Mutational analysis of a minibinder against a CENP-V/GFA domain-containing protein

The target was a bacterial CENP-V/GFA domain-containing protein, with the sequence MKLEGGCYCGNVRYVAEGDPAMKAQCHCRECQYITGGSPNMFMLMPSSGFRYTKGEPKQFSRSDLDNPVTREFCPNCGTHLLTRRPGLPPVIIKIGTLDDPAQFGEPQMAIFTVDKQSFHQIPQGVPAFERLPPRA

The starting minibinder had the sequence QSAEELRQLAKIILNTKKKLYKMYEDEESKREVQKAIDILKEILQMSDEEIMEKEDVIWEQLERIMRADIQ

Predicted starting complex, target first:
């Protein structure tokens, strides 16, 4: 699979090639902050097939955490492009930055649904993964 | 959760772990991912009755396997 994308203003562009390891939606509070209140729809893509083709992103990591993720975003328009997690080889691409978001198709799972808001939707047939507790 | 739902989740996670295994370069990381793969394969070999008997343990295993990748 070949993905092309970038930020809203066009200053930062990328390509990502390879077989996605996972396609999912995350309902956690941290994801809600970065999406503006929606679930985070993302794809794990091999970093070996990823490169920026135009511009450079700005990076952010929380200095108050052990082993924080690194978030990459456009310094001009703020578009959140991807996350890098230490010890995890793929990049975590935010599907809103794809030139053709239809390439995402449908998530294979929904995670952190304990934080799900009433206005979020989980597609029918997509398994949900709650944090705690899942059953009575 | 039915046994079929637990199998569906285990299949998705197993497919993800197999792809991640190919991406790791160091042997320690590969061994840890292989341990997760082996657990997932064992779950997928269980009967419906066995899965439902061990439901709480299987849920805990799946959660730990997913948290290791997401955290």
């Amino acid at each position: 699979m070949k993905l092309e994308g970038g930020c809203y203003c066009g200053n930062v562009r990328y390509v990502a090639e390879g077989d996605p390891a996972m396609k999912a939606q995350c309902h956690c509070r941290e994801c809600q902050y970065i999406t503006g209140g929606s679930p985070n729809m993302f794809m794990l893509m091999p970093s070996s097939g990823f490169r920026y083709t135009k511009g450079e992103p700005k990076q952010f990591s929380r200095s108050d955490l052990d082993n924080p993720v690194t978030r990459e975003f456009c310094p001009n328009c703020g578009t959140h492009l991807l996350t890098r997690r230490p010890g995890l080889p793929p990049v975590i691409i935010k599907i809103g930055t794809l030139d053709d978001p239809a390439q995402f198709g449908e998530p294979q799972m929904a995670i952190f649904t304990v934080d799900k808001q009433s206005f979020h939707q989980i597609p029918q047939g997509v398994p949900a993964f709650e944090r705690l507790p899942p059953r009575a | 959760q039915s046994a079929e739902e637990l199998r569906q989740l285990a299949k998705i996670i197993l497919n993800t772990k197999k792809k991640l295994y190919k991406m790791y370069e160091d042997e320690e990381s590969k061994r840890e991912v292989q341990k997760a793969i082996d657990i997932l394969k064992e779950i997928l070999q269980m009967s419906d009755e066995e899965i439902m008997e061990k439901e709480d343990v299987i849920w805990e295993q799946l959660e730990r396997i997913m948290r290791a990748d997401i955290q």

All structures and changes in binding were predicted by computation, and none was confirmed experimentally.

The first mutant, L9I+T16I+M66I+I70L, was predicted to strengthen binding and became the parent. In the binder's first helix, I9 kept its contacts with target P127 and F129, while I16 gave up a hydrogen bond to the backbone of target A21 and packed on M22 and Q108. In the third helix, I66 kept target F129 but lost M109, and L70 kept I111 and F112 but lost a backbone hydrogen bond to R85. Nonpolar fit may have outweighed the lost bonds, although no mutation could be credited alone.

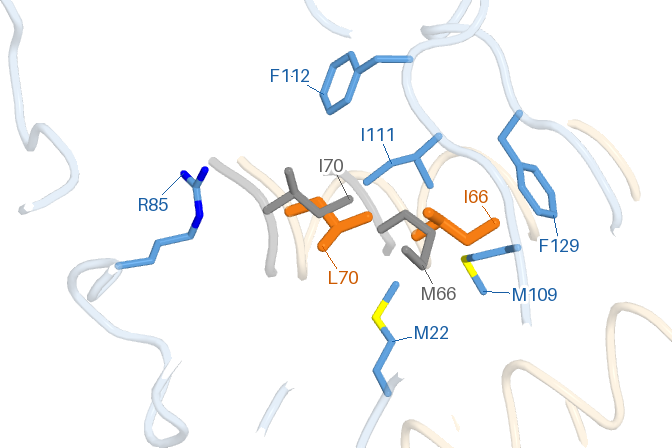
Binder mutations I70L and M66I near target M109, I111, F112 and F129, with old side chains gray, new ones orange and target residues blue. In every panel, a dashed line is a polar contact in that particular model; the description keeps to bonds found in a majority of the models.

With I13L+L20I, predicted affinity fell. Binder position 13 was peripheral either way, but L20 had packed on target A21 and P90, whereas I20 only grazed A21 and L44. Branching closer to the backbone may have kept isoleucine from filling the same space.

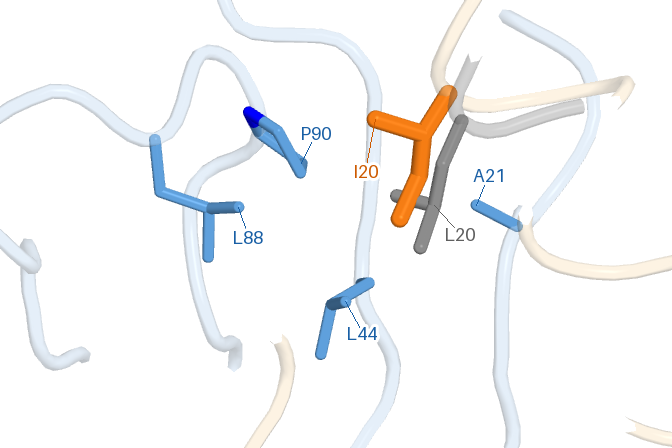
Binder L20I beside target A21, L44, L88 and P90.

I16F+R64H left computed binding about the same, and the parent was retained. The larger F16 packed on target A21, M22 and L44, and H64 lost arginine's marginal contact with target L132. Binder I66 also left target F129, so gains and losses may have cancelled.

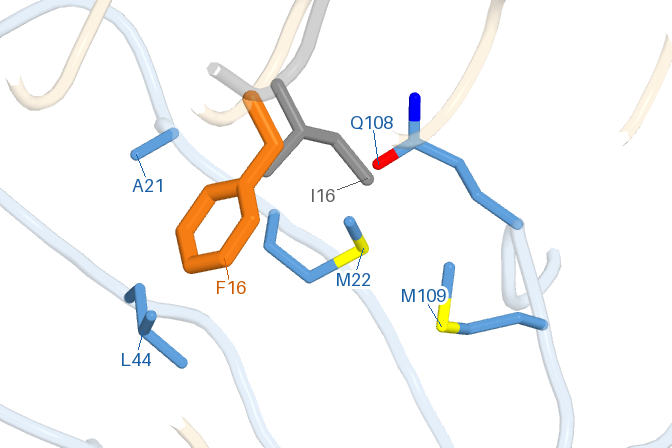
Binder I16F among target A21, M22, L44, Q108 and M109.

The modelled interaction became much weaker with M23H+E63L. Near the end of the first helix, H23 met the same target prolines as methionine had, P46, P89 and P90, while binder position 63 moved from target L132 to F129. The contacts alone did not explain the loss, but a rigid, polar imidazole may suit a proline-rich surface less well than flexible methionine.

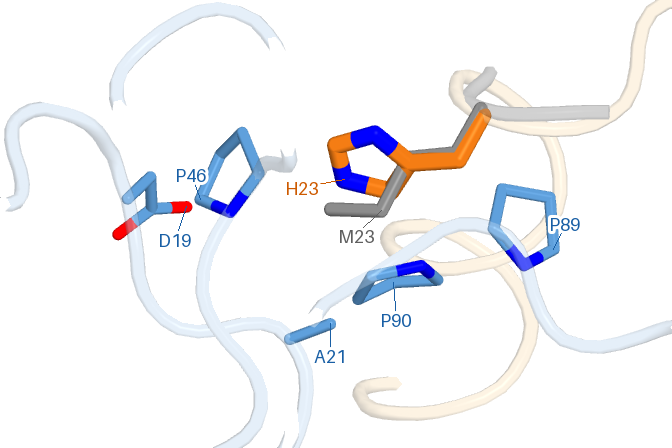
Binder M23H against target P46, P89 and P90.

Q8F+E63L raised predicted affinity and gave a new parent. F8 packed on target P127, where glutamine had made no stable contact, and L63 lay on target F129 and P133 in place of glutamate's contact with L132. Both mutations put hydrophobic side chains against nonpolar rings. Since E63L appeared here too, M23H was the likelier cause of the preceding loss.

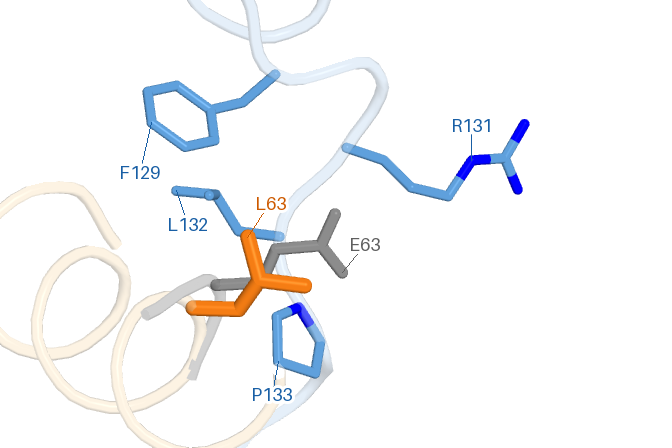
Binder E63L near target F129, L132 and P133.

Computed binding went down with K19R+E60G+L63I+Q71F. R19 kept the hydrogen bond to the backbone of target P20 but lost lysine's salt bridge with target D19. I63 no longer reached target P133, and F71 traded a backbone hydrogen bond to target R85 for packing on F112. G60 removed only a marginal contact, though glycine tends to destabilize helices. Any of these could have contributed.

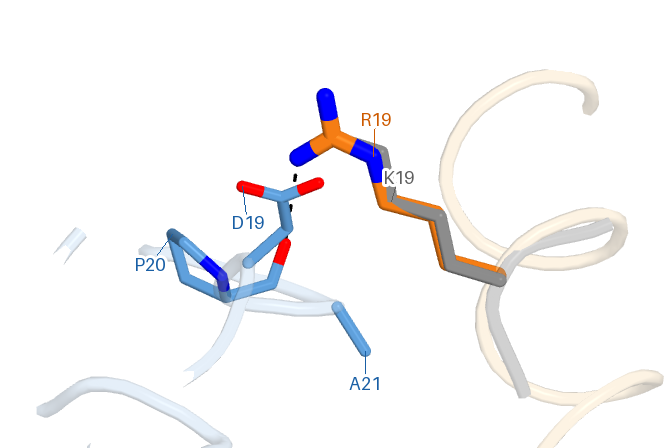
Binder K19R beside target D19, P20 and A21.

L20E+I66F was computed to be highly unfavorable, and the complex could not be modelled with confidence. In the parent, L20 had rested on target A21 and P90, and I66 on target F129 and L132. A carboxylate at the first nonpolar site, or a bulky ring at the second, could have disrupted the fit.

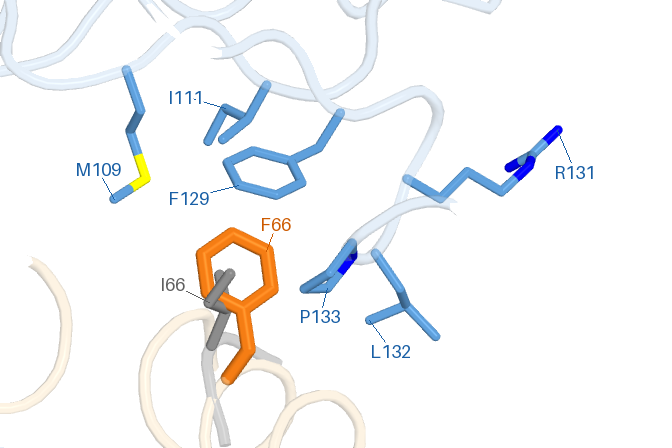
Binder I66F near target M109, F129 and L132.

Predicted affinity also fell sharply with I12V+Y24R, again without a reliable binding geometry. I12 had packed on target P127, and Y24, in the loop after the first helix, on target P89. Shortening one side chain and putting a charge on the other plausibly compromised both proline contacts.

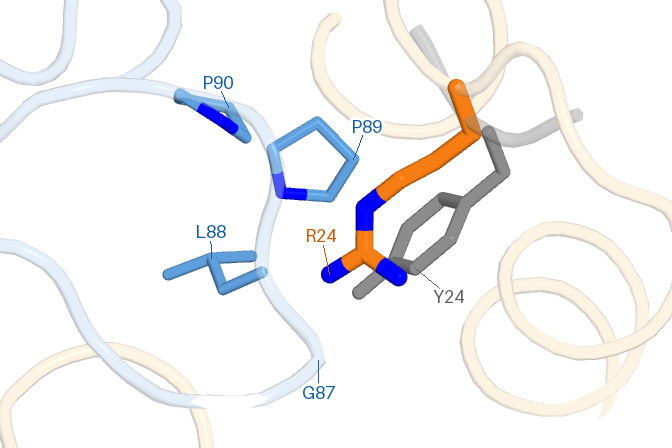
Binder Y24R beside target G87, L88, P89 and P90.

Y24M+R67D was predicted to weaken binding. M24 still touched target P89, although binder M23 no longer did. R67 had run along target L132 through R135 and hydrogen-bonded to the backbone of P133, whereas D67 reached only L132. Arginine's length and hydrogen bond may have mattered more than its repulsion from target R135.

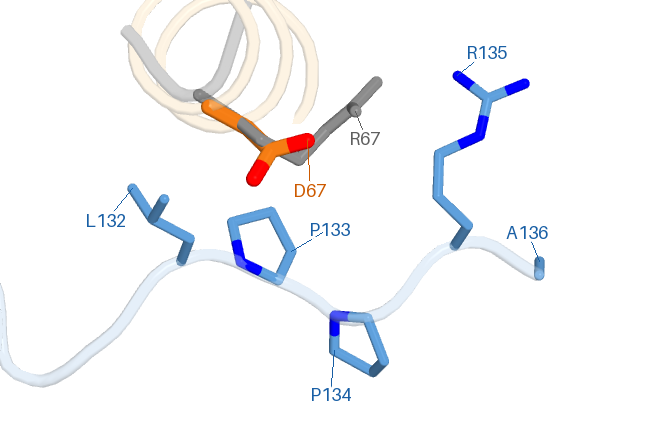
Binder R67D along target L132 through A136.

The modelled interaction grew stronger with N15S+D69N, which became the parent. S15 made no lasting contact, and N69 only brushed target M22, L44 and L88. Removing a charge beside these hydrophobic residues may have helped. Elsewhere, binder R64 gained target P133, I66 regained target M109, and Q71 formed a backbone hydrogen bond to target R135.

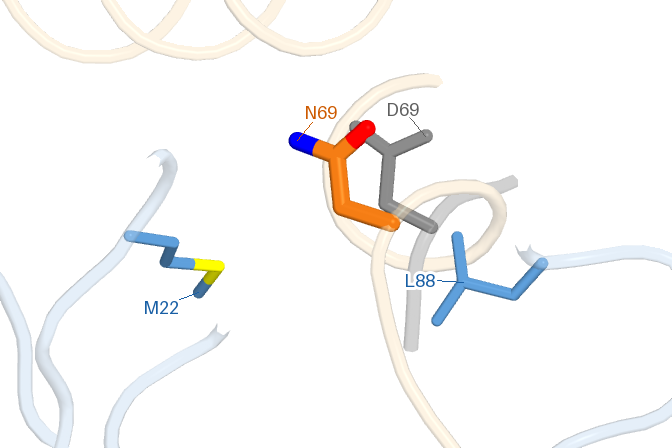
Binder D69N near target M22 and L88.

For I9M+L63M, computed binding dropped steeply. M9 kept target P127 and F129, while M63 spread along target F129 through L132 but left P133. Binder W59 and R64 lost target F129 and P133, respectively. The longer methionines may have displaced neighboring side chains despite finding new contacts.

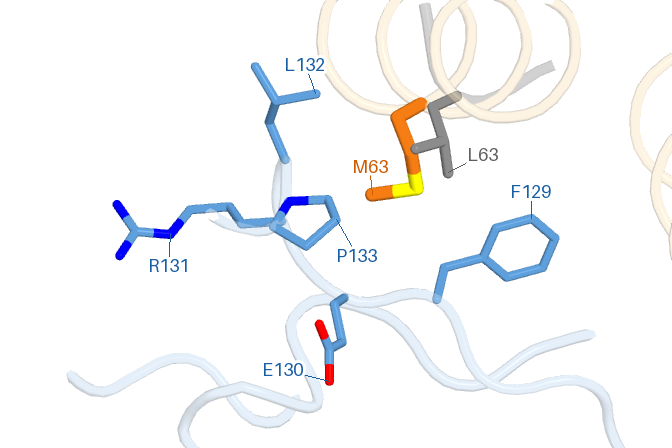
Binder L63M along target F129 through P133.

Y24L+L70A was predicted to weaken binding greatly. L24 stayed on target P89 but lacked the hydrogen bond that tyrosine had made to the backbone of target G87 in this parent. L70 had packed on target M22, F42 and I111, none of which A70 reached, probably leaving a hydrophobic hollow unfilled.

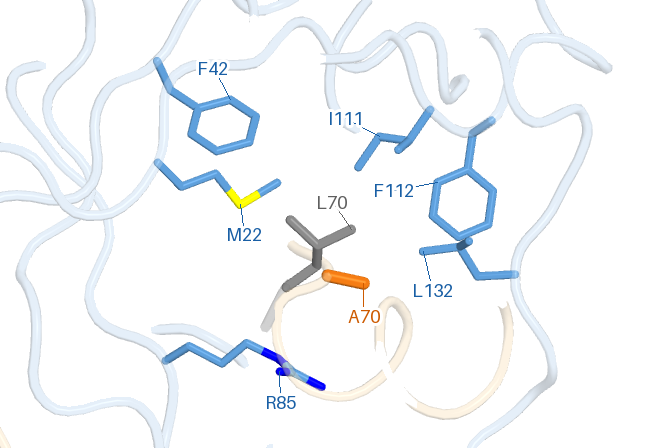
Binder L70A near target M22, F42, R85 and I111.

Predicted affinity declined with R64A+R67L. A64 lost target P133, and L67 kept only target L132, giving up the hydrogen bond to the P133 backbone. Like aspartate before it, leucine seemed unable to replace arginine's reach along the target's C-terminal tail.

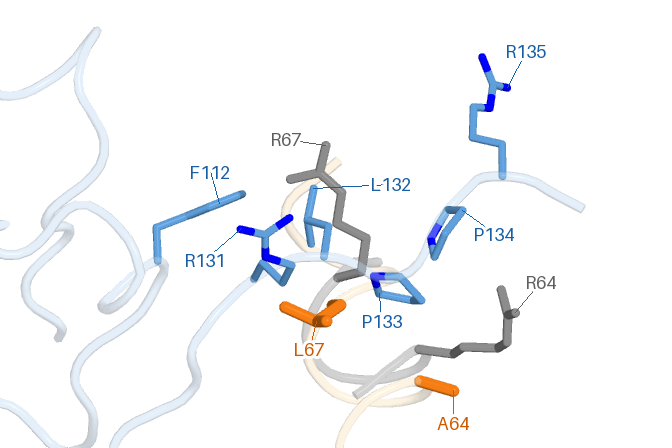
Binder R67L and R64A beside target L132, P133, P134 and R135.

L62F+R64H was computed to be favorable and was carried forward. Neither leucine nor phenylalanine at binder position 62 contacted the target consistently, and H64 packed on target P133 as arginine had. The contacts offered no clear explanation for the gain.

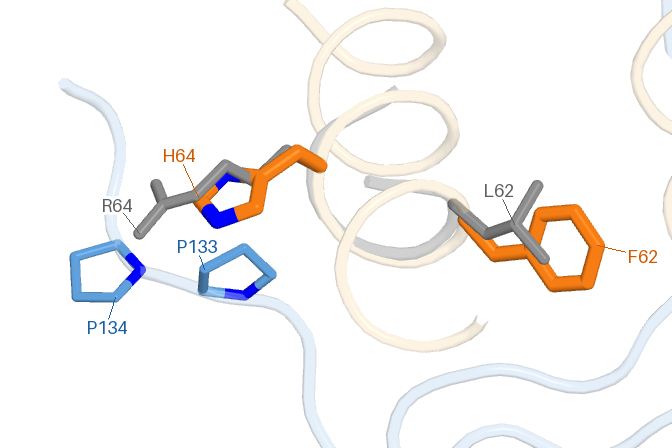
Binder R64H and L62F with target P133 and P134.

With L63I+Q71A, the modelled interaction weakened. I63 exchanged target F129 for L132 while keeping P133, and the terminal A71 replaced packing on target R135 with a backbone hydrogen bond to R85. Of the side chains tried at binder position 63, only leucine had spanned both target F129 and P133, which may have been its advantage.

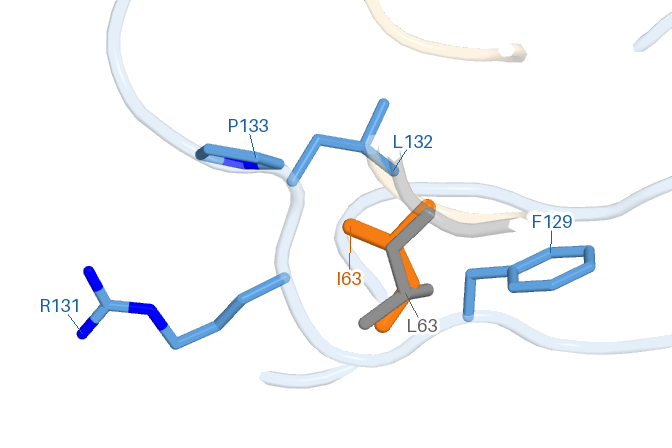
Binder L63I near target F129, L132 and P133.

I9Q+Q71R lowered predicted affinity. Q9 still packed on target P127, while R71 left target R135, packed on R85 and formed a salt bridge with E30. The new ion pair may not have compensated for a polar amide on a nonpolar patch.

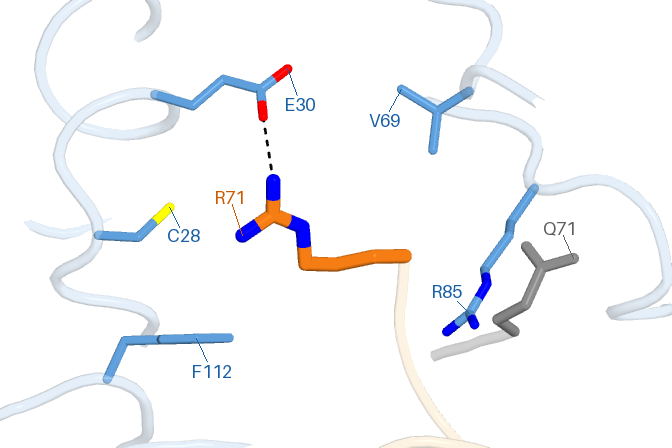
Binder Q71R near target E30, R85 and F112, with the old binder laid onto the new pose.

Computed binding went up with K17N+I39L, the next parent. Neither binder position 17, in the first helix, nor 39, in the second, contacted the target stably before or after. Binder Q71 regained its backbone hydrogen bond to target R135, but any effect of the mutations was presumably indirect.

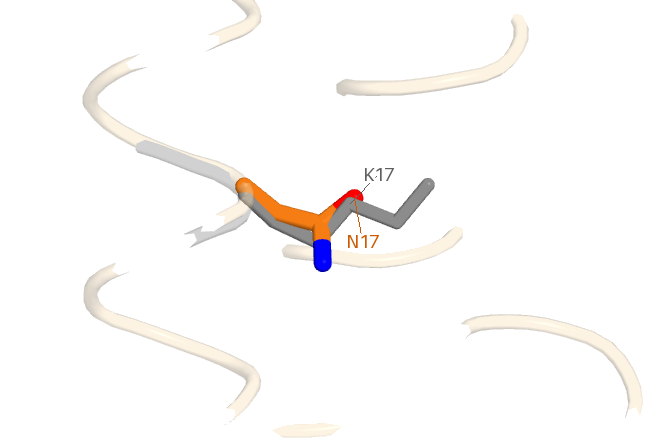
Binder K17N, with no target residue close enough to be drawn.

E4Q+K54R made essentially no difference to predicted affinity and was not kept. Both binder positions remained out of contact with the target, and Q71 merely switched from hydrogen bonding with target R135 to packing on it.

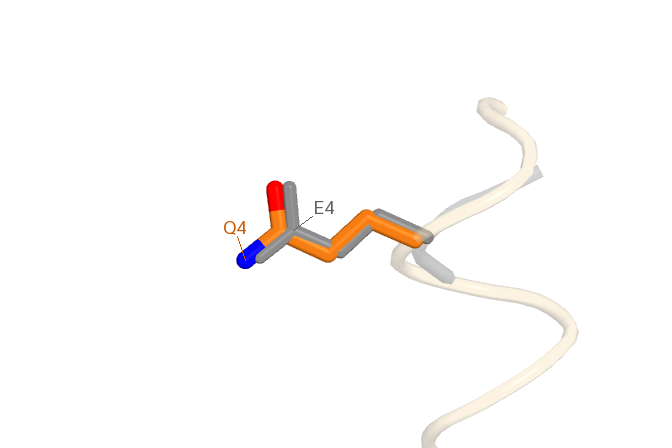
Binder E4Q, with no target residue close enough to be drawn.

The best design was therefore the K17N+I39L mutant, which carried Q8F+L9I+N15S+T16I+K17N+I39L+L62F+E63L+R64H+M66I+D69N+I70L relative to the start. It was predicted to bind far more strongly than the starting minibinder, through a confidently modelled interface. Its sequence was QSAEELRFIAKIILSINKKLYKMYEDEESKREVQKAIDLLKEILQMSDEEIMEKEDVIWEQFLHIIRANLQ

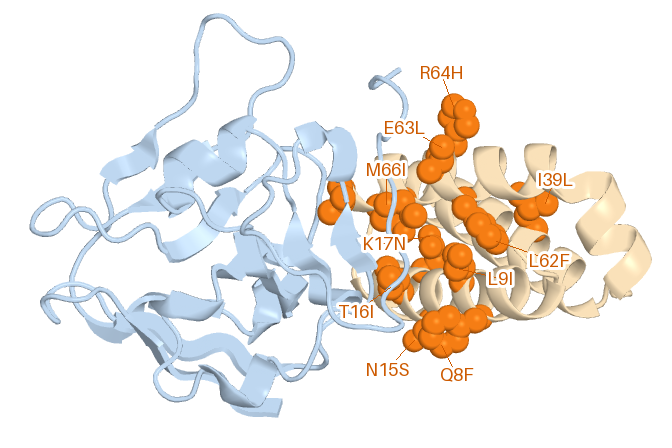
The final complex, with the target pale blue, the binder pale orange and side chains that differ from the start shown as orange spheres.

Overall, the predictions favored a largely hydrophobic binding face on two helices, although mutations were always combined and individual preferences remained inferences. On the first helix, binder F8, I9 and I12 covered target P127, and I16 met target A21 and M22, where phenylalanine also seemed tolerated. Binder L20, M23 and the following Y24 supplied nonpolar and aromatic surface for target A21, P46, P89 and P90. On the third helix, W59, L63 and I66 gathered around target F129, while L70 provided aliphatic bulk against target M22 and F42.

The favored polar residues were long and basic: binder K19 for target D19 and the P20 backbone, and binder R67 for the backbone of target P133. The predictions argued against charged or polar replacements at binder positions 9, 20, 23 and 24, shorter side chains at 12, 67 and 70, and an aromatic ring at 66. Even conservative exchanges of leucine at 20 and 63 accompanied losses in computed binding, suggesting that this target selected for shape as well as hydrophobicity.